Designing a minibinder against a bacterial pyridoxamine 5'-phosphate oxidase N-terminal domain-containing protein

Target sequence: MEITDVQKFLADNHRGVLVTRKRDGWPQITLVTPVIDAQGRVIITSRGTTYKLKNIRRDPRVSMLVMGEEFSGSKYVQLHGTAEIISQPEAMDLLIYWQRQVKGEHPNWDEHRETMKKEQRVVIRINIEKVGPNKRG

Starting binder: DDEEEFREVLDSVLDYAQPYLGSARSREEYEASMRHVRGAADVLFSLTGLSEADQERIRARVEREFPR

Predicted starting complex, target first:
């Protein structure tokens, strides 16, 4: 499985488990809703005060499992990469992109922007560097 | 410690839930979003090994945080 195959899978599958590294070196396992951007990078949203963000600021190497509808066959992809945190105001266009991808057109985008500001939402953007297990078959 | 693990999982579930439950526009959307969030949380619970009591505490906290 190539990086492009994982990127295609993420176009339709948004059930993610993110792995970040805690201060003591043990993994933190968190739920995320990933989407893929036009450049093939992974987009996740978060509040600016979550544990996963503290971990990423310390060590930006992350892994993610993305699941399909079922836990059988080839319904999983795994990716590894480097995360960057994008804060507002730069994050706002990506927050809107994320919302549109996950929930569709919002009836009032101005209200949505104000909500994102109140929540102090940030974007975690992941550059995919490795995928797998994908070619072991 | 046990309380730190609980707080980490709770933080993850609440952050995950926010864009689904916090933005629900109807009763129907809220109920579908809650089913989605609970399903996702159950996966995380099985990966972390939290006790049934702690899992129930987190479910209750989600309902309290996002009432409808």
């Amino acid at each position: 499985m190539e990086i492009t195959d994982v990127q295609k899978f993420l176009a339709d599958n948004h059930r993610g488990v993110l792995v970040t590294r805690k201060r003591d070196g043990w993994p933190q396992i968190t739920l995320v809703t990933p989407v893929i951007d036009a450049q093939g990078r992974v987009i996740i949203t978060s509040r600016g005060t979550t544990y996963k963000l503290k971990n990423i600021r310390r060590d930006p190497r992350v892994s993610m499992l993305v699941m399909g509808e079922e836990f059988s066959g080839s319904k999983y992809v795994q990716l590894h990469g480097t995360a960057e945190i994008i804060s507002q105001p730069e994050a706002m266009d990506l927050l809107i992109y994320w919302q549109r991808q996950v929930k569709g057109e919002h009836p009032n985008w101005d209200e949505h922007r104000e909500t994102m500001k109140k929540e102090q939402r940030v974007v975690i953007r992941i550059n995919i560097e490795k995928v797998g297990p994908n070619k072991r078959g | 410690d046990d309380e730190e693990e609980f707080r980490e999982v709770l933080d993850s579930v609440l952050d995950y839930a926010q864009p689904y439950l916090g933005s629900a526009r109807s009763r129907e959307e809220y109920e579908a979003s809650m089913r989605h969030v609970r399903g996702a949380a159950d996966v995380l619970f099985s990966l972390t090994g939290l006790s049934e009591a702690d899992q129930e505490r987190i479910r209750a906290r989600v309902e309290r945080e996002f009432p409808r």

All structures and binding outcomes here are computed predictions, not laboratory measurements.

1. What does R7N/A40K, one swap in the binder's first helix and one in its second, do to the starting design? Prediction: it destabilizes the complex. Position 7 only grazes target Tyr51 as either residue. Ala40 lightly touches target Leu31, whereas Lys40 brings a positive charge near target Arg15, and binder Leu47 loses its packing against target Val17. Repulsion is a plausible cause. The starting design remains the template, the design on which the next mutant is built.

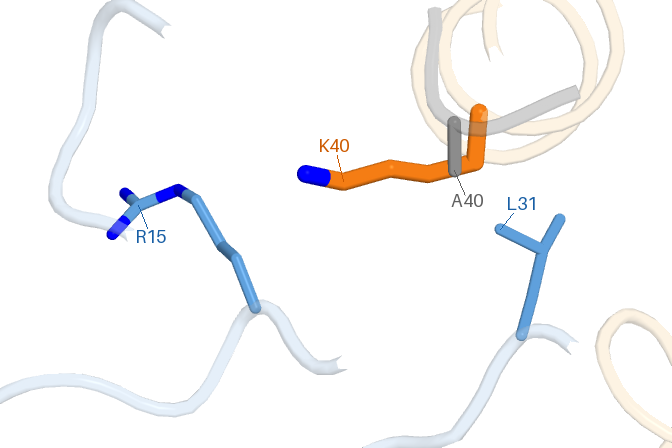
A40K beside target Arg15 and Leu31, with the old side chain gray, the new one orange and target residues blue. These views use one predicted model apiece and draw its polar contacts as dashes; the discussion ignores those that don't recur across predictions.

2. How about P19E/S23D, which puts acids in the first helix and the following loop? Prediction: affinity is higher. Glu19 keeps proline's contacts with target Trp98 and Lys103, adding a hydrogen bond to target Thr45 and a salt bridge to target Arg121. Asp23 gives up serine's hydrogen bond to Lys103, and binder Glu29 loses its bridge to that lysine. The new bonds at 19 may outweigh these losses, though the swaps are not tested separately. Both enter the template.

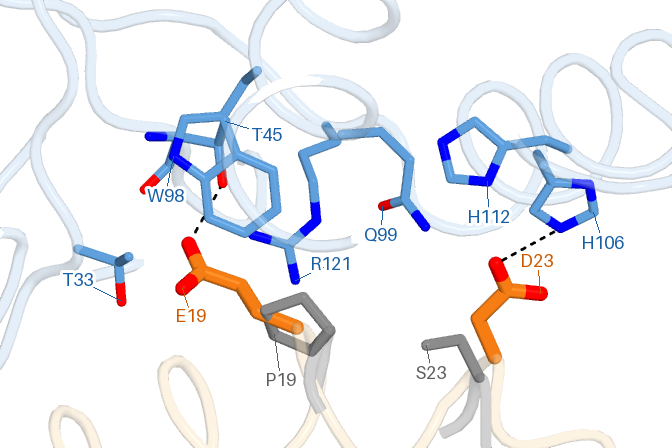
P19E/S23D with target Thr45, Trp98, Gln99, His106 and Arg121.

3. What if Q18S/E19P shortens one side chain in the first helix and returns its neighbor to proline? Prediction: the mutant comes out behind. Ser18 still hydrogen-bonds to target Glu119, but lacks glutamine's packing there and its bond to target Arg47. Pro19 cannot supply the bonds to target Thr45 and Arg121. This fits a useful role for an acid at 19, and the template is unchanged.

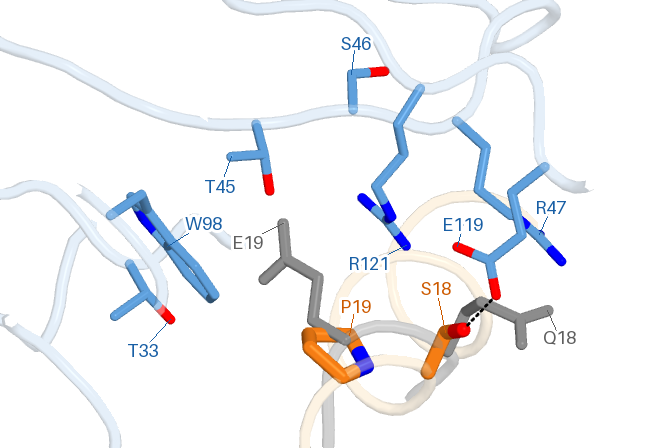
Q18S/E19P with target Thr45, Arg47, Glu119 and Arg121.

4. In the second helix, what comes of adding a hydroxyl and a little bulk with A40S/V43I? Prediction: a gain. Ser40 rests against target Leu31 as alanine does, and its hydroxyl also hydrogen-bonds to target Arg15. Val43 only brushes target Met67, while the larger Ile43 packs against target Phe71. The polar bond, the hydrophobic contact or both could be responsible, and this mutant becomes the template.

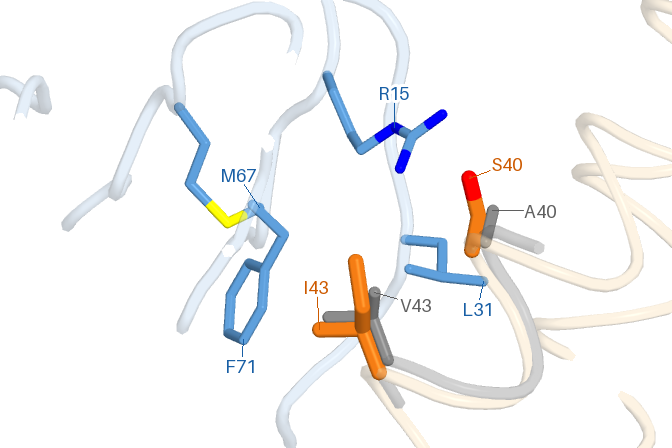
A40S/V43I with target Arg15, Leu31, Met67 and Phe71.

5. Does it matter if L21V/L44M trades a leucine in each of these helices for another hydrophobic residue? Prediction: affinity is much lower. Met44 retains leucine's partners, target Ile29 and Leu31, and position 21 goes from no steady contact to grazing target Lys103. Elsewhere, binder Ser12, Glu19 and Tyr20 lose polar links to target Leu31, Arg121 and Thr33, respectively. The altered shapes may shift how the first helix sits. Neither swap is kept.

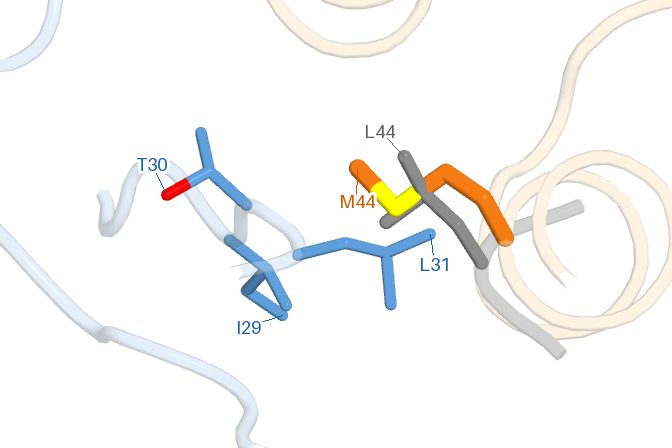
L44M with target Ile29, Thr30 and Leu31.

6. What happens when D15W/R25Y replaces charges with aromatic rings in the first helix and the loop? Prediction: a large loss. Asp15 forms salt bridges with target Arg47, Lys52 and Arg121; Trp15 lies in the same area but offers no charge. Binder Asp11 also lets go of target Thr50 and Tyr51. Tyr25 exchanges arginine's bonds to target His106 and Glu111 for packing against target His106 and Pro107. Depriving the basic cluster of its acid is the likelier cost, and the template stands.

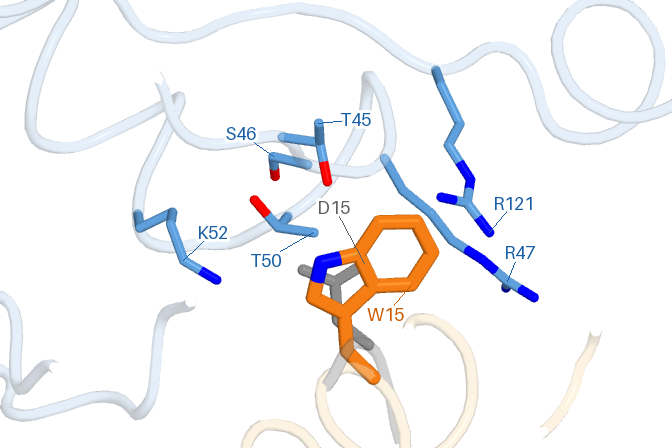
D15W with target Ser46, Arg47, Lys52 and Arg121.

7. How does the first helix take E8F/E19D, which removes one acid and shortens another? Prediction: the pair is roughly neutral. Phe8 loses the salt bridge to target Lys22 but lies against that residue and target Gln28 and Tyr51. Asp19 still reaches target Thr45, Trp98 and Arg121, although the bonds to target Thr33 and Lys103 go. Gains and losses may cancel, with either acid apparently workable at 19. The template keeps both glutamates.

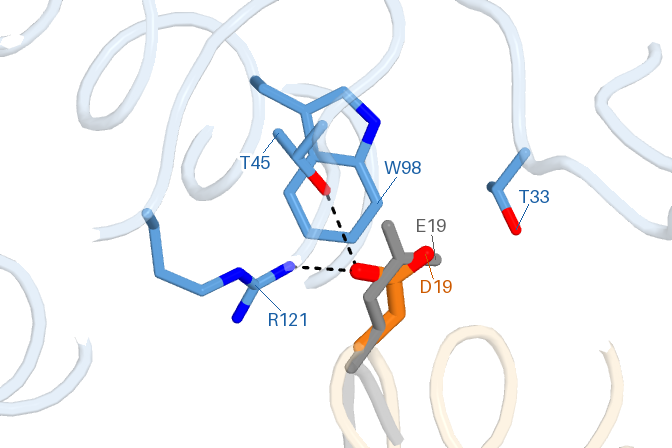
E19D with target Thr33, Thr45, Trp98 and Arg121.

8. Suppose L14D/Q18K places opposite charges a turn apart on the first helix: what follows? Prediction: affinity is about the same. Leu14 hardly meets target Arg47, whereas Asp14 forms a salt bridge with it. Lys18 lies against target Arg47 and Glu119 but lacks glutamine's hydrogen bond to the latter. A new salt bridge need not help, perhaps because its charges must shed water to pair. The swaps are not carried forward.

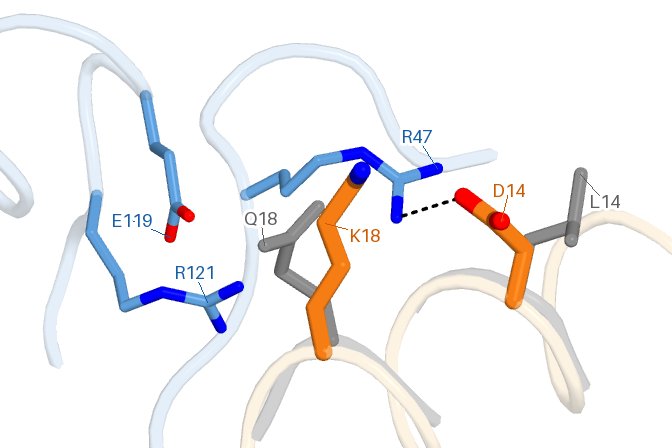
L14D/Q18K with target Arg47, Glu119 and Arg121.

9. Where does L21I/S40D land, with a leucine isomer in the first helix and an acid in the second? Prediction: far behind the template, which stays. Asp40 turns serine's hydrogen bond with target Arg15 into a salt bridge. Ile21 just grazes target Lys103, and binder Asp23 loses a bridge to that lysine. These contacts do not explain so large a drop. Isoleucine, like the earlier valine, branches near the backbone, which may suit position 21 poorly.

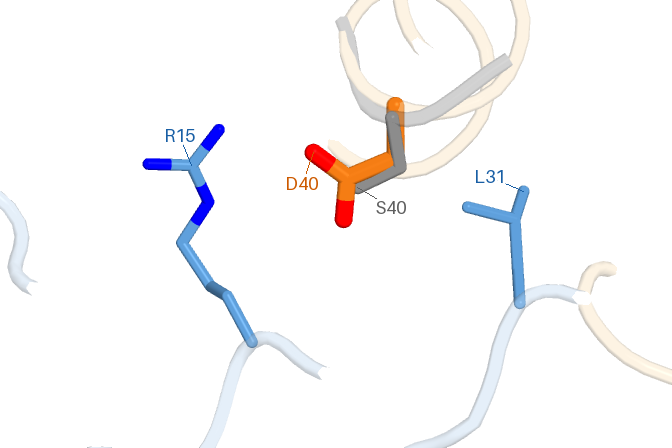
S40D with target Arg15 and Leu31.

10. What is the effect of D15H/Y20Q, both in the first helix? Prediction: it strongly destabilizes the complex. His15 makes only glancing contact with target Arg47 and Thr50, and aspartate's salt bridges vanish. Gln20 preserves tyrosine's hydrogen bonds to target Thr33 and Lys103 but not its packing against Thr33. Binder Asp11 and Gln18 lose hydrogen bonds too. The missing charge at 15 is again a suspect, though the missing ring may contribute. The mutant is set aside.

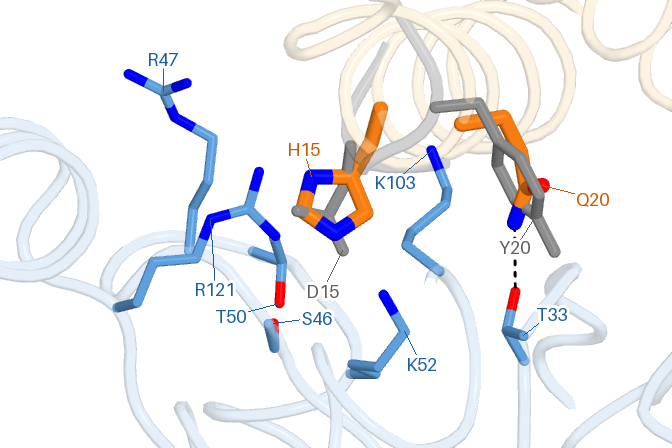
D15H/Y20Q with target Thr33, Arg47, Thr50, Lys52, Lys103 and Arg121.

11. And D15S/E29Y, with a small polar residue in the first helix and a ring in the second? Prediction: affinity is lower. Ser15 hydrogen-bonds to target Arg47 but cannot replace the salt bridges, and binder Asp11 again loosens from target Thr50 and Tyr51. Tyr29 packs against target Lys103, which Glu29 scarcely reaches. Since a small residue at 15 also accompanies a loss, crowding alone seems an unlikely explanation. The template is retained.

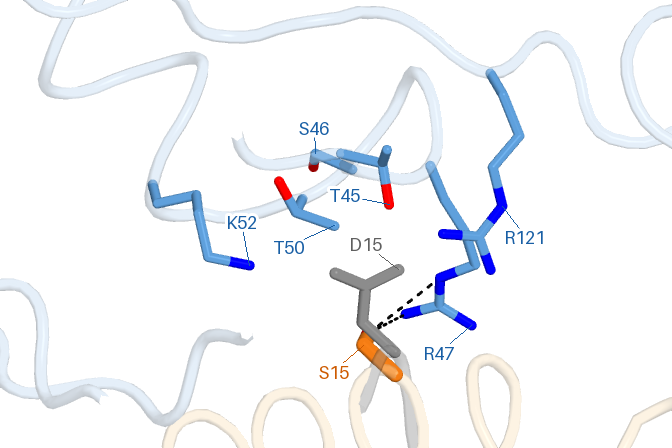
D15S with target Arg47, Thr50, Lys52 and Arg121.

12. What if E19M/S40A makes one position in each of the two helices nonpolar? Prediction: the pair is strongly deleterious. Met19 preserves the contacts with target Trp98 and Lys103 but forfeits glutamate's bonds to target Thr33, Thr45 and Arg121. Ala40 stays against target Leu31 with no hydroxyl for target Arg15, and binder Tyr20 loses its packing against Thr33. Both swapped positions still pack, which suggests that their polar bonds matter. The template keeps Glu19 and Ser40.

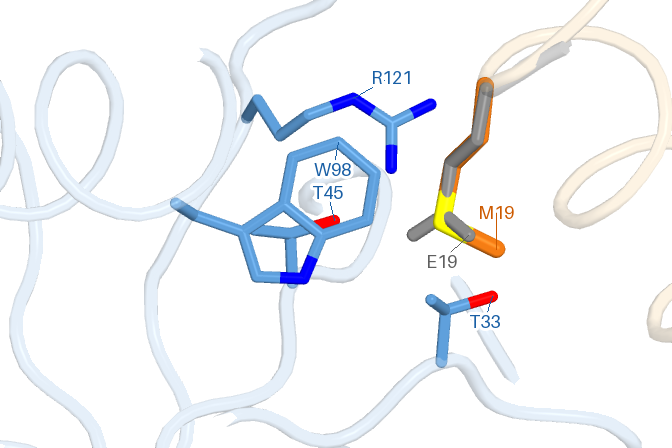
E19M with target Thr33, Thr45, Trp98 and Arg121.

13. How does D2S/E5L fare, removing two acids near the start of the first helix? Prediction: it stabilizes the complex. Neither position has a steady contact with the target, before or after. Far along the chain, binder Asp23 gains a hydrogen bond to target His106, but that bond also appears in mutants that bring no gain, so the contacts leave this result unexplained. Both swaps join the template.

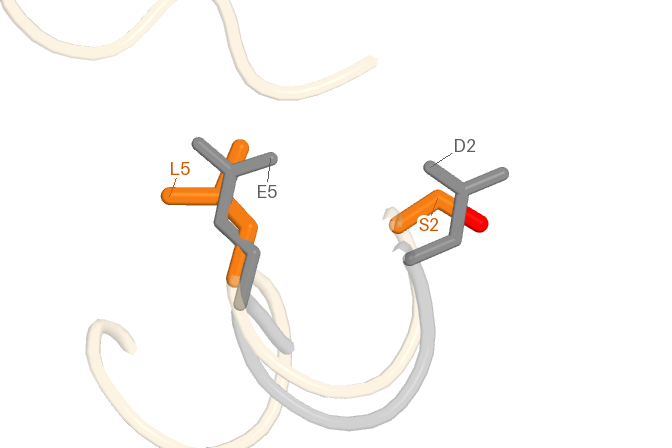
D2S/E5L, with no target residue near enough to be drawn.

14. What results when D15E/Y16V lengthens an acid and shrinks its neighbor in the first helix? Prediction: a loss. Glu15 keeps the salt bridge to target Lys52 but not those to target Arg47 and Arg121. Val16 touches target Leu31, whereas tyrosine also covers target Val32. New contacts from binder His36 to target Arg15 and Glu69 apparently do not compensate. Length may matter at 15 as well as charge, although valine could share the blame. The template stays.

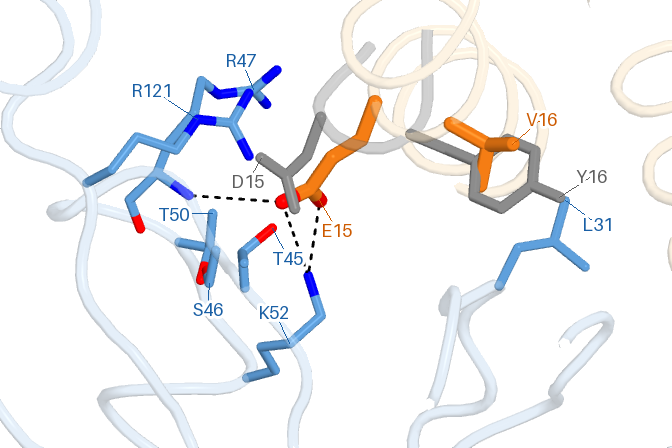
D15E/Y16V with target Leu31, Arg47, Lys52 and Arg121.

15. What about redistributing bulk along the second helix with G39W/L44V? Prediction: the mutant comes out far behind. Trp39 lies against target Arg15 and Phe71, where glycine only skims Arg15. Val44 holds target Leu31 but no longer reaches target Ile29, and binder Ser40 loses its hydrogen bond to Arg15. The ring may disturb its neighbor while valine underfills a hydrophobic patch. Neither swap is adopted.

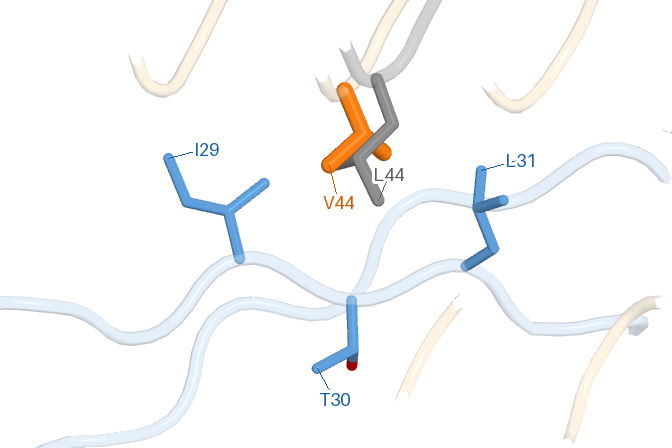
L44V with target Ile29, Thr30 and Leu31.

16. How does the complex respond to Y16R/S40E, a base in the first helix and an acid in the second? Prediction: affinity is much lower. Arg16 keeps tyrosine's packing against target Leu31 and Val32 and adds a hydrogen bond to target Thr33. Glu40 touches Leu31 but, unlike serine, makes no bond to target Arg15. Binder Ser12 loses its hold on target Thr30 and Leu31. Charges may be costly beside this hydrophobic strand, and the template is unchanged.

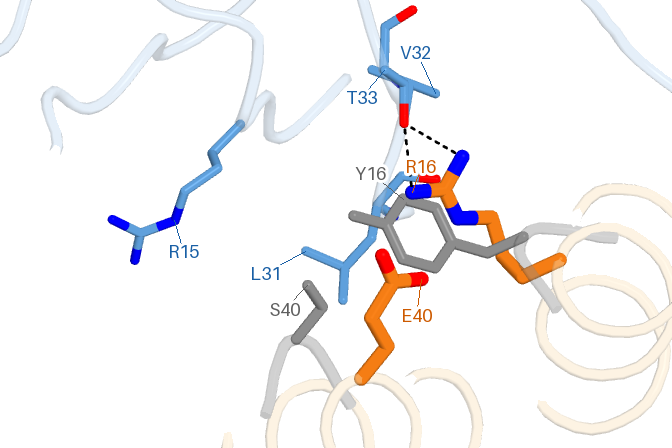
Y16R/S40E with target Arg15, Leu31, Val32 and Thr33.

17. What does E19M/S40A do now that the template carries Ser2 and Leu5? Prediction: it is deleterious again, though by a smaller margin. Met19 still meets target Trp98 and Lys103 but loses the bonds to target Thr45 and Arg121, while Ala40 loses the bond to target Arg15. A loss on both backgrounds supports the value of these polar contacts without telling which matters more. The swaps are dropped.

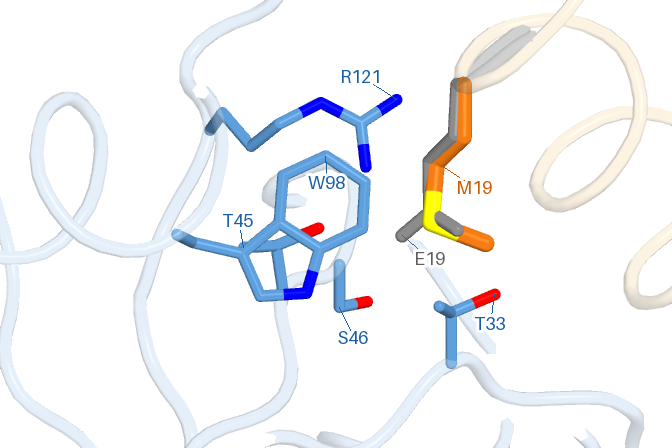
E19M with target Thr45, Trp98 and Arg121.

The best design overall is mutant 13, which carries D2S/E5L/P19E/S23D/A40S/V43I. It comes out far ahead of the start in the prediction, and its interface is modelled with confidence.

Final binder: DSEELFREVLDSVLDYAQEYLGDARSREEYEASMRHVRGSADILFSLTGLSEADQERIRARVEREFPR

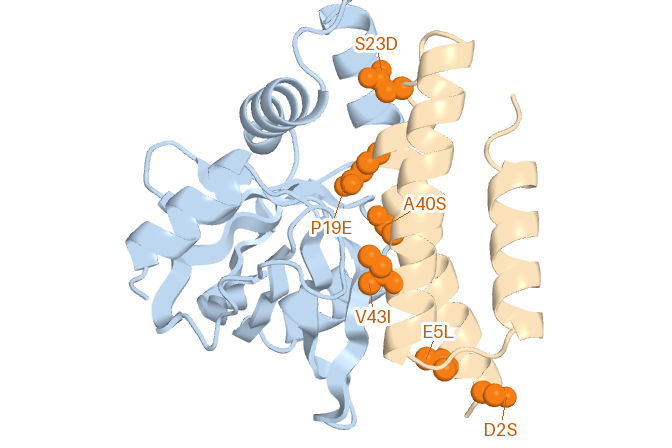
The whole final complex, with the target pale blue, the binder pale orange and side chains that differ from the start as orange spheres.

What, then, does this target want? The predictions favor a first helix that presents acids to target Arg47, Lys52 and Arg121. Binder position 15 appears to need aspartate, since every mutant replacing it falls behind. Position 19 suits an acid that reaches target Thr45 and Arg121. Around them, binder Glu8, Asp11, Ser12 and Gln18 add polar links, while binder Tyr16 and Tyr20 cover the target from Leu31 to Thr33. On the second helix, the predictions favor a small hydrogen-bonding serine at 40, with binder Ile43, Leu44 and Leu47 against hydrophobic target residues.

They disfavor charged residues at binder position 40, loss of the acid at 15 or 19, and replacement of binder Tyr16, Leu21 or Leu44. Because the swaps come in pairs, each of these preferences remains an inference.